The binder covers a largely helical patch of an OsmC family protein from Eubacteriales Family XIII. Incertae Sedis, where methionines, a leucine and a tyrosine lie beside small glycine and alanine residues. A 93-residue minibinder meets this surface with two helices.

Target sequence: MISTFNAKVSRLSDGLQVEAQSRGFKVLMDEPVEGGGTDKGMNPVELLLSSYGGCLTILAAMMAPGYQVELEECFAELEGDLDLDEGSEYNGFQEIRVTFHVKSSSPEENVKNLVQGIEAGCPIGNTLKGKVNIKFNDIVFE

Starting binder sequence: DDVEDYEYIVKILYFDKEGNAEHLLNFVEGFVKMLNDLGNDVLLDYDYDEEEKILYAEVGFNAEDVMEGFLFYLYIFLLTFGGENVEVSVKVN

Structure prediction before any mutation:
């Protein structure tokens, strides 16, 4: 079964602020002041990393019982590298690095298996590693 | 309570050749507990056939969107743990 997810992202009146909306929930995106924004929200690169970390962290909570892990604390730190040099041929992520921080009384092998499982099962991570067809529909002129 | 009184029944059949039925059951129990703690009405009923090494689990739902959320994470779990030995179906009452 294919499930469709939706988002609407709108430029606010002036500047670089944009508002993302899904299911009635809103997220403000912006740029830092040195990048021409007002520094009022994460930028799109930061939000992409945050979305990936969110997926991994939610899965950790959901999957932990199946891996016989008691999660006392869990968070992920993510780093992503972009080549922003003049003349770069590729401006997508060069590498994304994930560090899990886990506090658990469960055997360390179980925690390792859990982390491998959530890495393999994360739909955001699989999207980033794989090939997704991006289709631009016709422009709708208002 | 009886899962047959629910509008939707997710049926899970796990052929436990490796002795790993507890992992799948722990996932399902944990998820059902979480849903009920949030105020949903979800019922898990299960049985393990020791002779055939088969776990039979049924999860009853009265809200389709809640069942779909459960299935989304169930399929993720099955991709990462034991999925080739499992059959999942949905019965609509």
């Amino acid at each position: 079964m294919i499930s469709t997810f939706n988002a609407k992202v709108s430029r606010l009146s002036d500047g670089l602020q944009v508002e993302a909306q899904s299911r009635g929930f809103k997220v403000l995106m912006d740029e830092p002041v040195e990048g021409g924004g007002t520094d009022k929200g994460m930028n799109p690169v930061e939000l992409l990393l945050s979305s990936y970390g969110g997926c991994l962290t939610i899965l950790a909570a959901m999957m932990a019982p199946g891996y016989q892990v008691e999660l006392e604390e869990c968070f992920a730190e993510l780093e992503g590298d972009l080549d922003l040099d003049e003349g770069s041929e590729y401006n997508g992520f060069q590498e994304i690095r994930v560090t899990f921080h886990v506090k658990s009384s469960s055997p360390e092998e179980n925690v390792k298996n859990l982390v491998q499982g959530i890495e393999a099962g994360c739909p955001i991570g699989n999207t980033l590693k794989g090939k997704v067809n991006i289709k631009f529909n016709d422009i709708v002129f208002e | 309570d009886d899962v047959e009184d629910y509008e939707y029944i997710v049926k899970i059949l796990y052929f436990d050749k490796e002795g790993n039925a507890e992992h799948l059951l722990n996932f399902v129990e944990g998820f059902v507990k979480m849903l009920n703690d949030l105020g949903n009405d979800v019922l898990l009923d299960y049985d393990y056939d020791e002779e055939e090494k088969i776990l039979y689990a049924e999860v009853g739902f009265n809200a389709e969107d809640v069942m779909e959320g459960f299935l989304f994470y169930l399929y993720i779990f099955l991709l990462t743990f034991g999925g080739e030995n499992v059959e999942v179906s949905v019965k609509v009452n």

All structures and binding changes here are computed predictions, not measurements. Each candidate is made from the current lead, initially the starting design, and every mutation is in the binder.

Problem: Briefly, what does Phe31Met do to binding?

Solution: Essentially nothing, by prediction. On the binder's first helix, methionine rests against target Met62 as phenylalanine does, so either hydrophobic side chain seems to serve. The lead is unchanged.

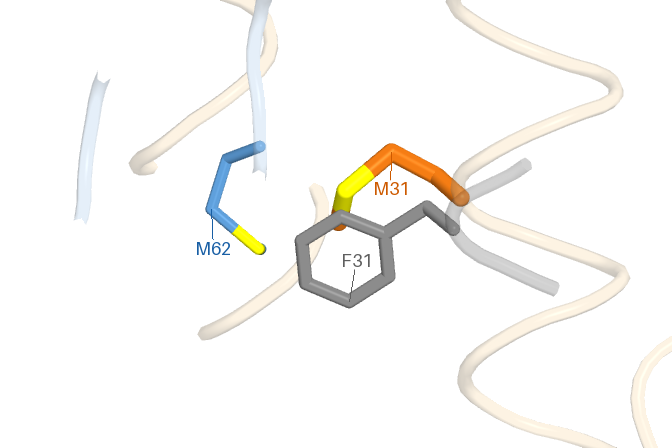
Phe31Met beside target Met62, with the old side chain gray, the new one orange and the target blue. Only one of the repeated predictions is pictured each time, with dashes for its possible hydrogen bonds; the text goes by what most predictions agree on, which may be fewer bonds.

Problem: What is the net effect of making Glu22Leu and Ile76Met together?

Solution: A large predicted loss, with no reliable placement of the binder. Glu22 only grazes target Gln68, while Ile76, on the second helix, nestles against target Leu59, Met63, Gly121 and Pro123. That makes Ile76Met the likelier cause, though neither mutation is isolated.

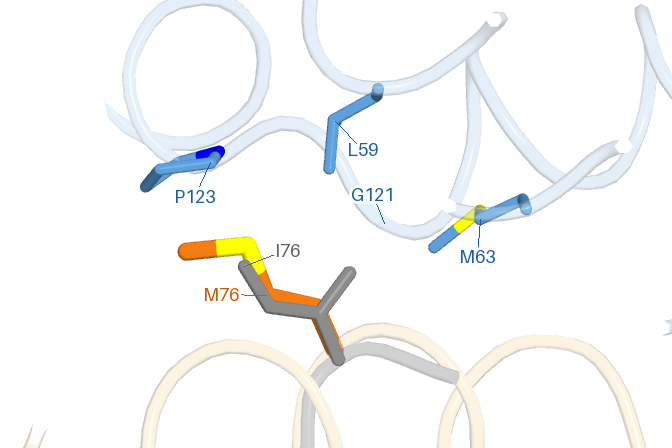
Ile76Met with target Leu59, Met63, Gly121 and Pro123.

Problem: Would you expect Phe31Lys to help the binder engage?

Solution: No, it should hinder engagement badly, and no convincing complex emerges. Lysine brings a charge to the contact with target Met62, whose nonpolar side chain probably cannot compensate for burying it.

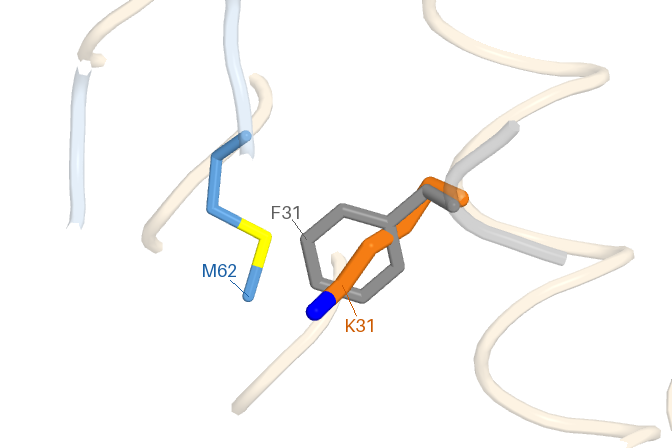
Phe31Lys beside target Met62.

Problem: What binding outcome is expected for Ile76Tyr?

Solution: Likely far weaker than the current lead, with no dependable pose. A long, polar-tipped ring probably cannot fit where isoleucine sits among target Leu59, Met63, Gly121 and Pro123.

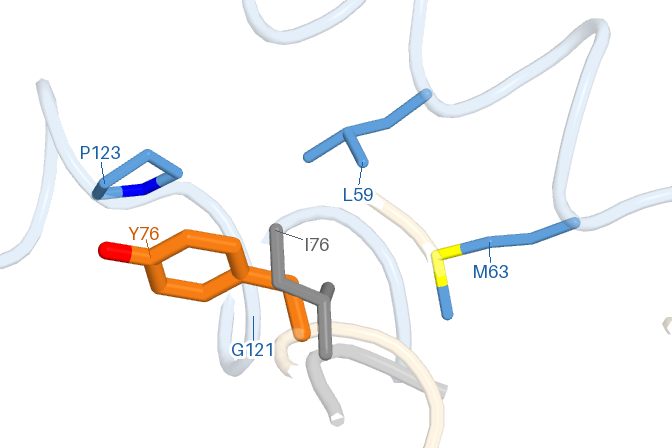
Ile76Tyr with target Leu59, Met63, Gly121 and Pro123.

Problem: In short, how does Tyr73Val affect binding?

Solution: It sharply impairs predicted binding and leaves the pose uncertain. This second-helix tyrosine spans target Ile58, Leu59 and Met62. Valine is hydrophobic but presumably too short to cover them.

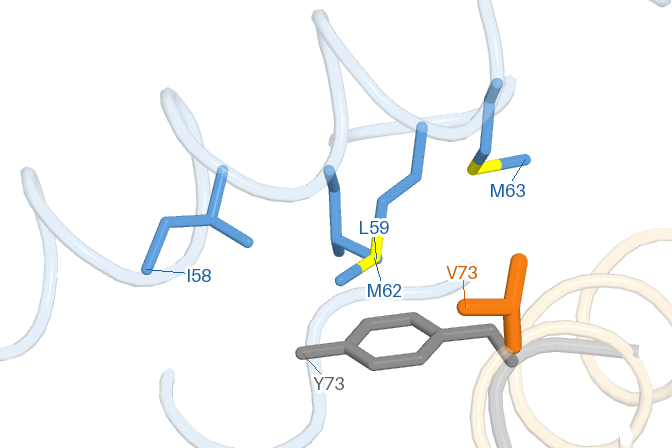
Tyr73Val with target Ile58, Leu59, Met62 and Met63.

Problem: What is the net effect of Phe27Asp?

Solution: A predicted loss, without a trustworthy pose. Phe27 on the first helix lies against target Met63, and a small, charged aspartate is probably a poor partner for that greasy side chain.

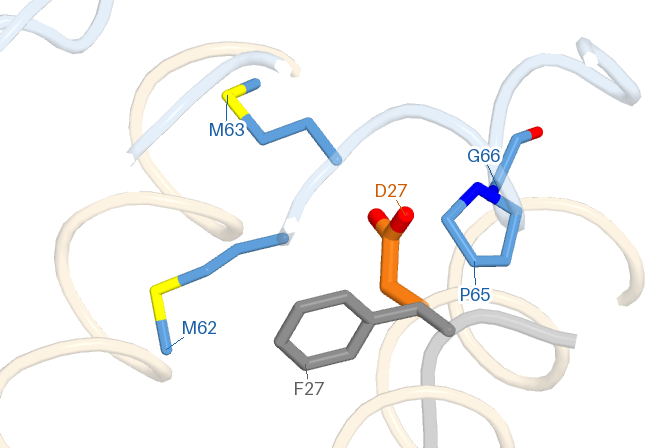
Phe27Asp with target Met62, Met63, Pro65 and Gly66.

Problem: Would you expect His23Phe with Phe31Met to help?

Solution: No, the pair should hinder binding, and the placement becomes unclear. Binder His23 hydrogen-bonds to the backbone of target Gly66 and touches target Gln68. Phenylalanine cannot make that bond, a plausible cause since Phe31Met alone is neutral.

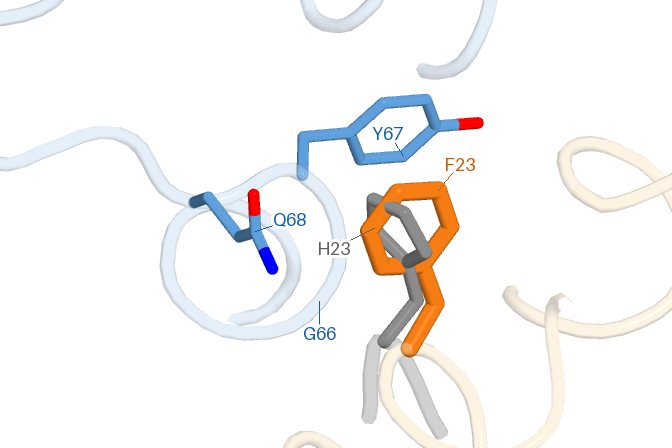
His23Phe with target Gly66, Tyr67 and Gln68.

Problem: How should Phe27Trp compare with the current lead?

Solution: Predicted binding is much impaired, with no settled pose. Tryptophan is still aromatic, but its larger ring system may not fit against target Met63.

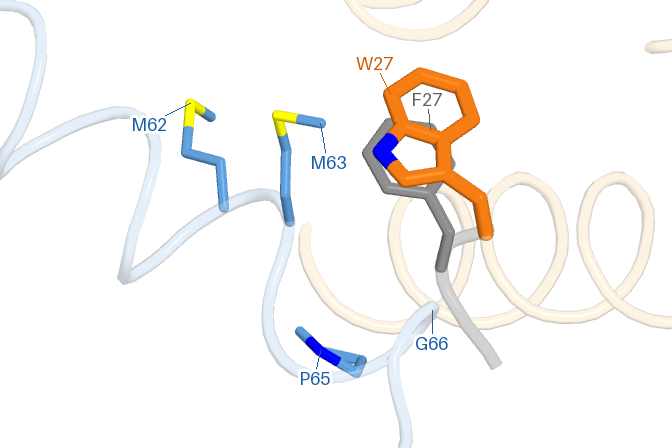
Phe27Trp with target Met62, Met63, Pro65 and Gly66.

Problem: Briefly, what does Glu4Asp do?

Solution: It has no appreciable predicted effect, so the lead stays. The mutation keeps the charge, and neither side chain at this loop position makes lasting contact with the target.

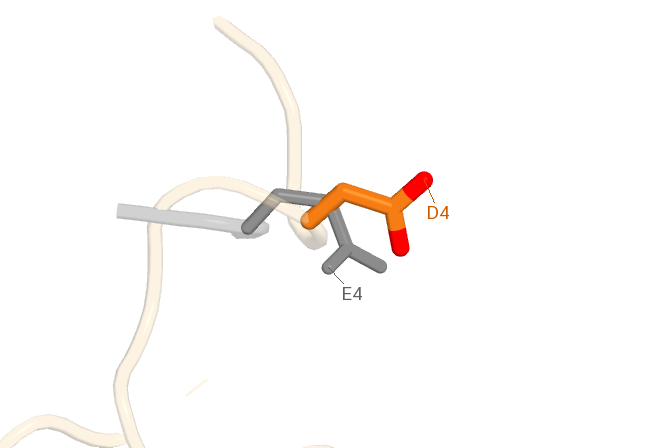
Glu4Asp, with no target residue close enough to draw.

Problem: What is the net effect of Gly30Ala with Phe31Met?

Solution: A net gain in predicted binding, and this candidate becomes the current lead. Ala30 reaches target Pro65 where glycine makes no stable contact, while Met31 stays against target Met62. Since Phe31Met alone changes little, the alanine probably supplies the gain, perhaps also by steadying the first helix.

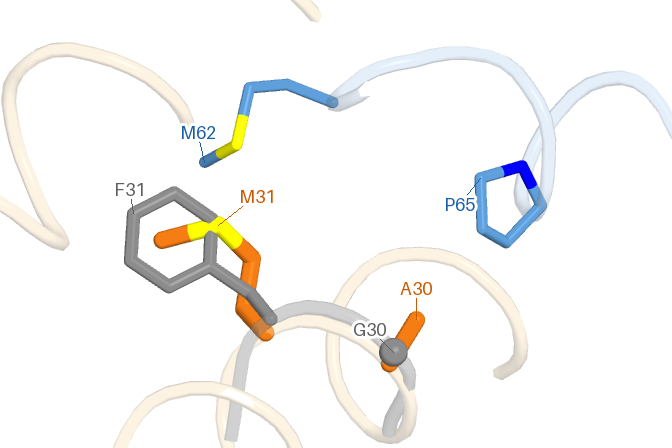
Gly30Ala and Phe31Met with target Met62 and Pro65.

Problem: Would you expect His23Asp with Ile76Val to help?

Solution: No, engagement should suffer. Asp23 loses target Gly66 and Gln68, and the shorter Val76 keeps target Met63 and Gly121 but loses Leu59 and Pro123. The binder shifts: its Met31 leaves target Met62 and joins its Phe27 on target Gly66, its Phe72 meets target Leu59, and its Phe77 leaves target Met63 and Gly66. Either mutation could be responsible.

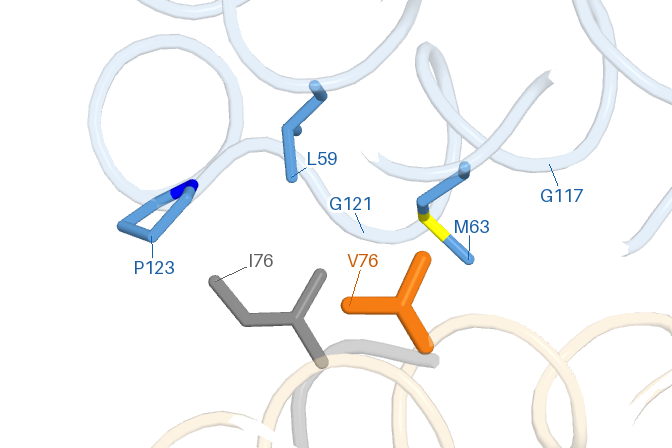
Ile76Val with target Leu59, Met63, Gly117, Gly121 and Pro123.

Problem: What outcome is expected for Phe27Tyr with Ile76Leu?

Solution: Binding is likely far poorer, and no credible pose results. One mutation adds a hydroxyl and the other moves a branch point, both at positions touching target Met63. Either could disturb a close fit.

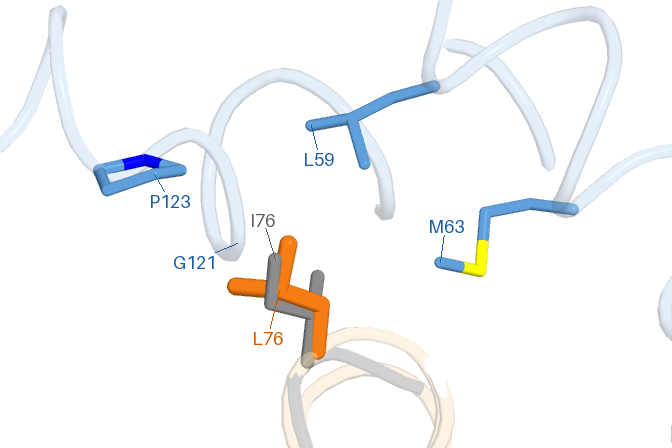
Ile76Leu, laid onto the earlier design's pose, with target Leu59, Met63, Gly121 and Pro123.

Problem: In short, how does Gly83Ile affect binding?

Solution: It improves predicted binding and joins the current lead. Neither residue at this loop position holds a contact with the target, but nearby binder Phe81 gains a backbone hydrogen bond to target Tyr67, alongside one from binder Thr80. Replacing a flexible glycine may steady the end of the second helix.

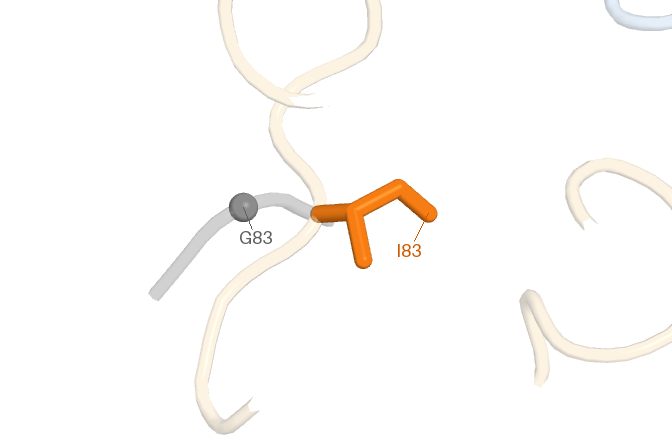
Gly83Ile, with the old binder laid onto the new pose and no target residue close enough to draw.

Problem: What is the net effect of Asn26Tyr?

Solution: A net loss in computed binding. On the first helix, asparagine skims target Pro65, Gly66 and Gln68, whereas tyrosine leans on that glutamine. Meanwhile, binder Thr80 picks up target Gly121 but loses a hydrogen bond to target Tyr67, which may outweigh the added packing.

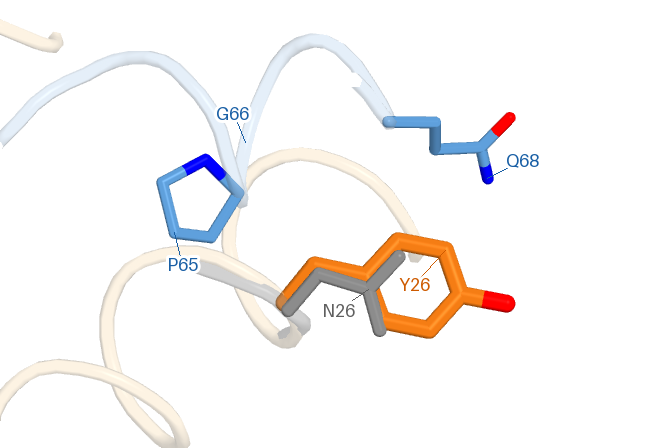
Asn26Tyr with target Pro65, Gly66 and Gln68.

Problem: Would you expect Met31Trp to help?

Solution: No, it should hinder engagement. Both side chains touch target Met62, so the contacts do not explain the loss. Tryptophan may be too bulky for a site that accepts methionine and phenylalanine.

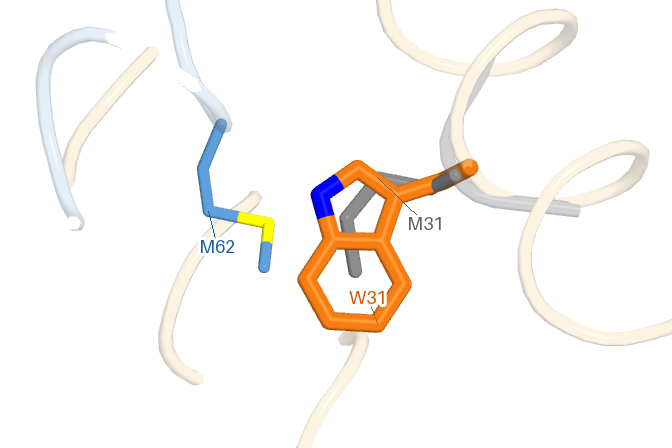
Met31Trp beside target Met62.

Problem: How should Phe81Ala compare with the current lead?

Solution: Predicted binding is far weaker, and the binder cannot be placed reliably. Its Phe81 meets target Tyr67 through packing and a backbone hydrogen bond. Alanine has the same backbone, which points to the missing ring.

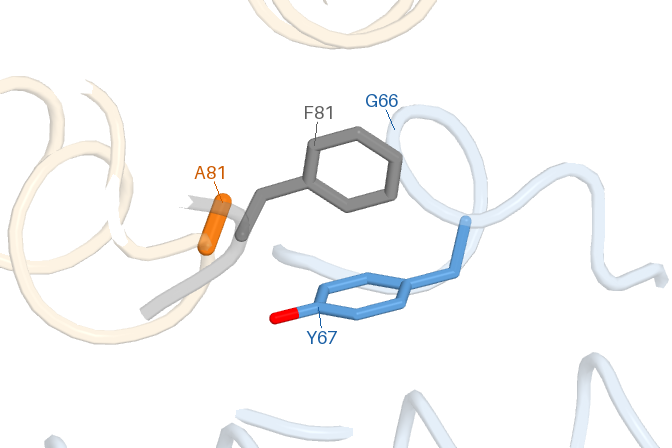
Phe81Ala with target Gly66 and Tyr67.

Problem: Briefly, what does Phe81Trp do?

Solution: It impairs predicted binding, despite keeping both interactions with target Tyr67. Binder Glu22 gains a hydrogen bond to target Gln68, while binder Glu68 loses touch with target Met1. The larger ring may subtly disturb the fit.

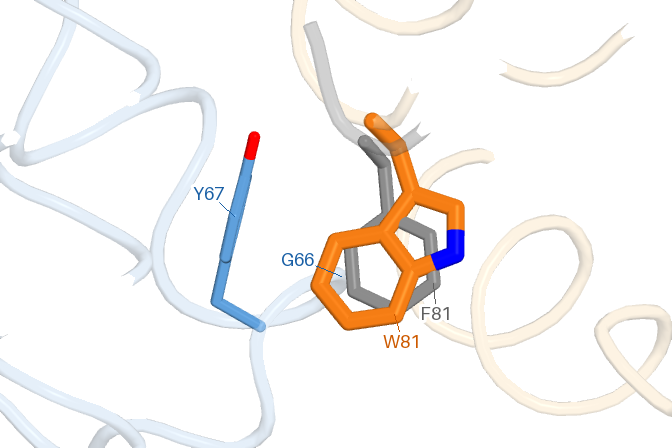
Phe81Trp with target Gly66 and Tyr67.

Problem: What is the net effect of Thr80Gly?

Solution: A predicted gain, making this candidate the current lead. Threonine hydrogen-bonds to target Tyr67 and presses on target Gly117 and Ala120, all of which glycine merely brushes. However, binder Leu79 now reaches target Gly121. Removing the side chain may let the second helix settle closer to these small residues.

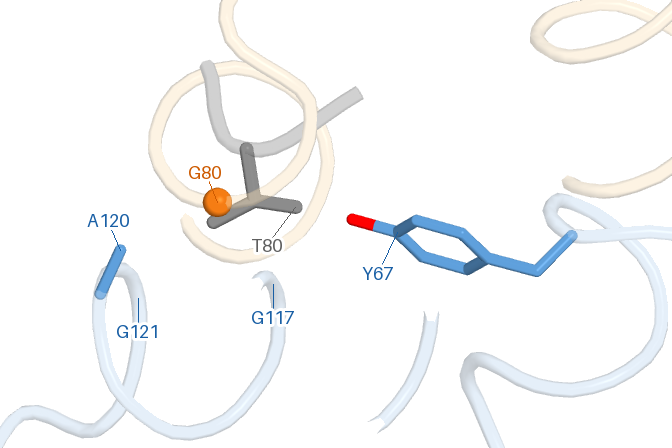
Thr80Gly with target Tyr67, Gly117, Ala120 and Gly121.

Problem: Would you expect Phe27Ile with Gly80Met to help?

Solution: No, the pair should hinder engagement severely, and the pose is unresolved. Isoleucine removes the ring against target Met63, while methionine adds bulk facing target Gly117, Ala120 and Gly121. Their effects cannot be separated here.

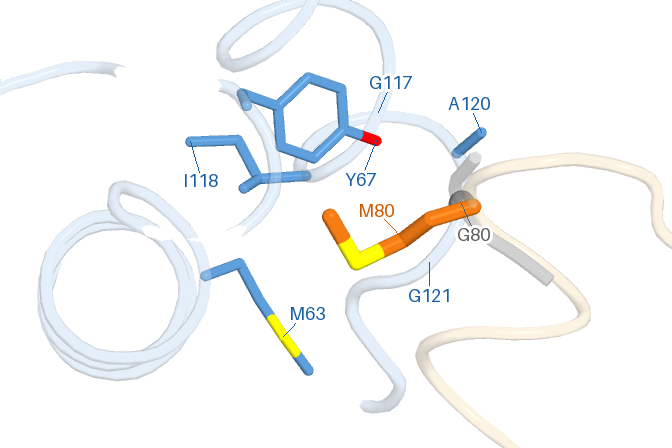
Gly80Met with target Met63, Tyr67, Gly117, Ile118, Ala120 and Gly121.

The best design overall carries Gly30Ala, Phe31Met, Thr80Gly and Gly83Ile. Its predicted binding is far better than the starting design's, and its interface is modelled with confidence.

Final binder sequence: DDVEDYEYIVKILYFDKEGNAEHLLNFVEAMVKMLNDLGNDVLLDYDYDEEEKILYAEVGFNAEDVMEGFLFYLYIFLLGFGIENVEVSVKVN

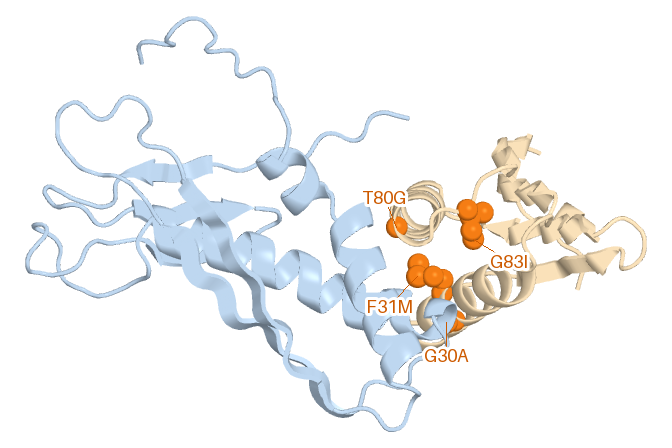
The final complex, with the target pale blue, the binder pale orange and side chains that differ from the start as orange spheres.

For this target, the predictions favor closely fitted hydrophobic side chains over its Leu59, Met62, Met63 and Tyr67. The binder's second helix supplies Tyr73, Ile76, Phe77 and Phe81. Position 73 seems to need more reach than valine offers, and position 81 prefers phenylalanine to both alanine and tryptophan. Every candidate replacing Ile76 fares worse, though only tyrosine is tested alone.

On the binder's first helix, the predictions favor phenylalanine at 27, alanine at 30, and methionine or phenylalanine at 31, which shares target Met62 with binder Met34. Binder His23 appears worth keeping for its hydrogen bond to the target backbone. Around the end of the second helix, glycine is favored over threonine at 80, and isoleucine over glycine at 83. The things to avoid are charges against the target's methionines, oversized rings at binder positions 27, 31, 76 and 81, and trimming away the aromatic contacts at 73 and 81.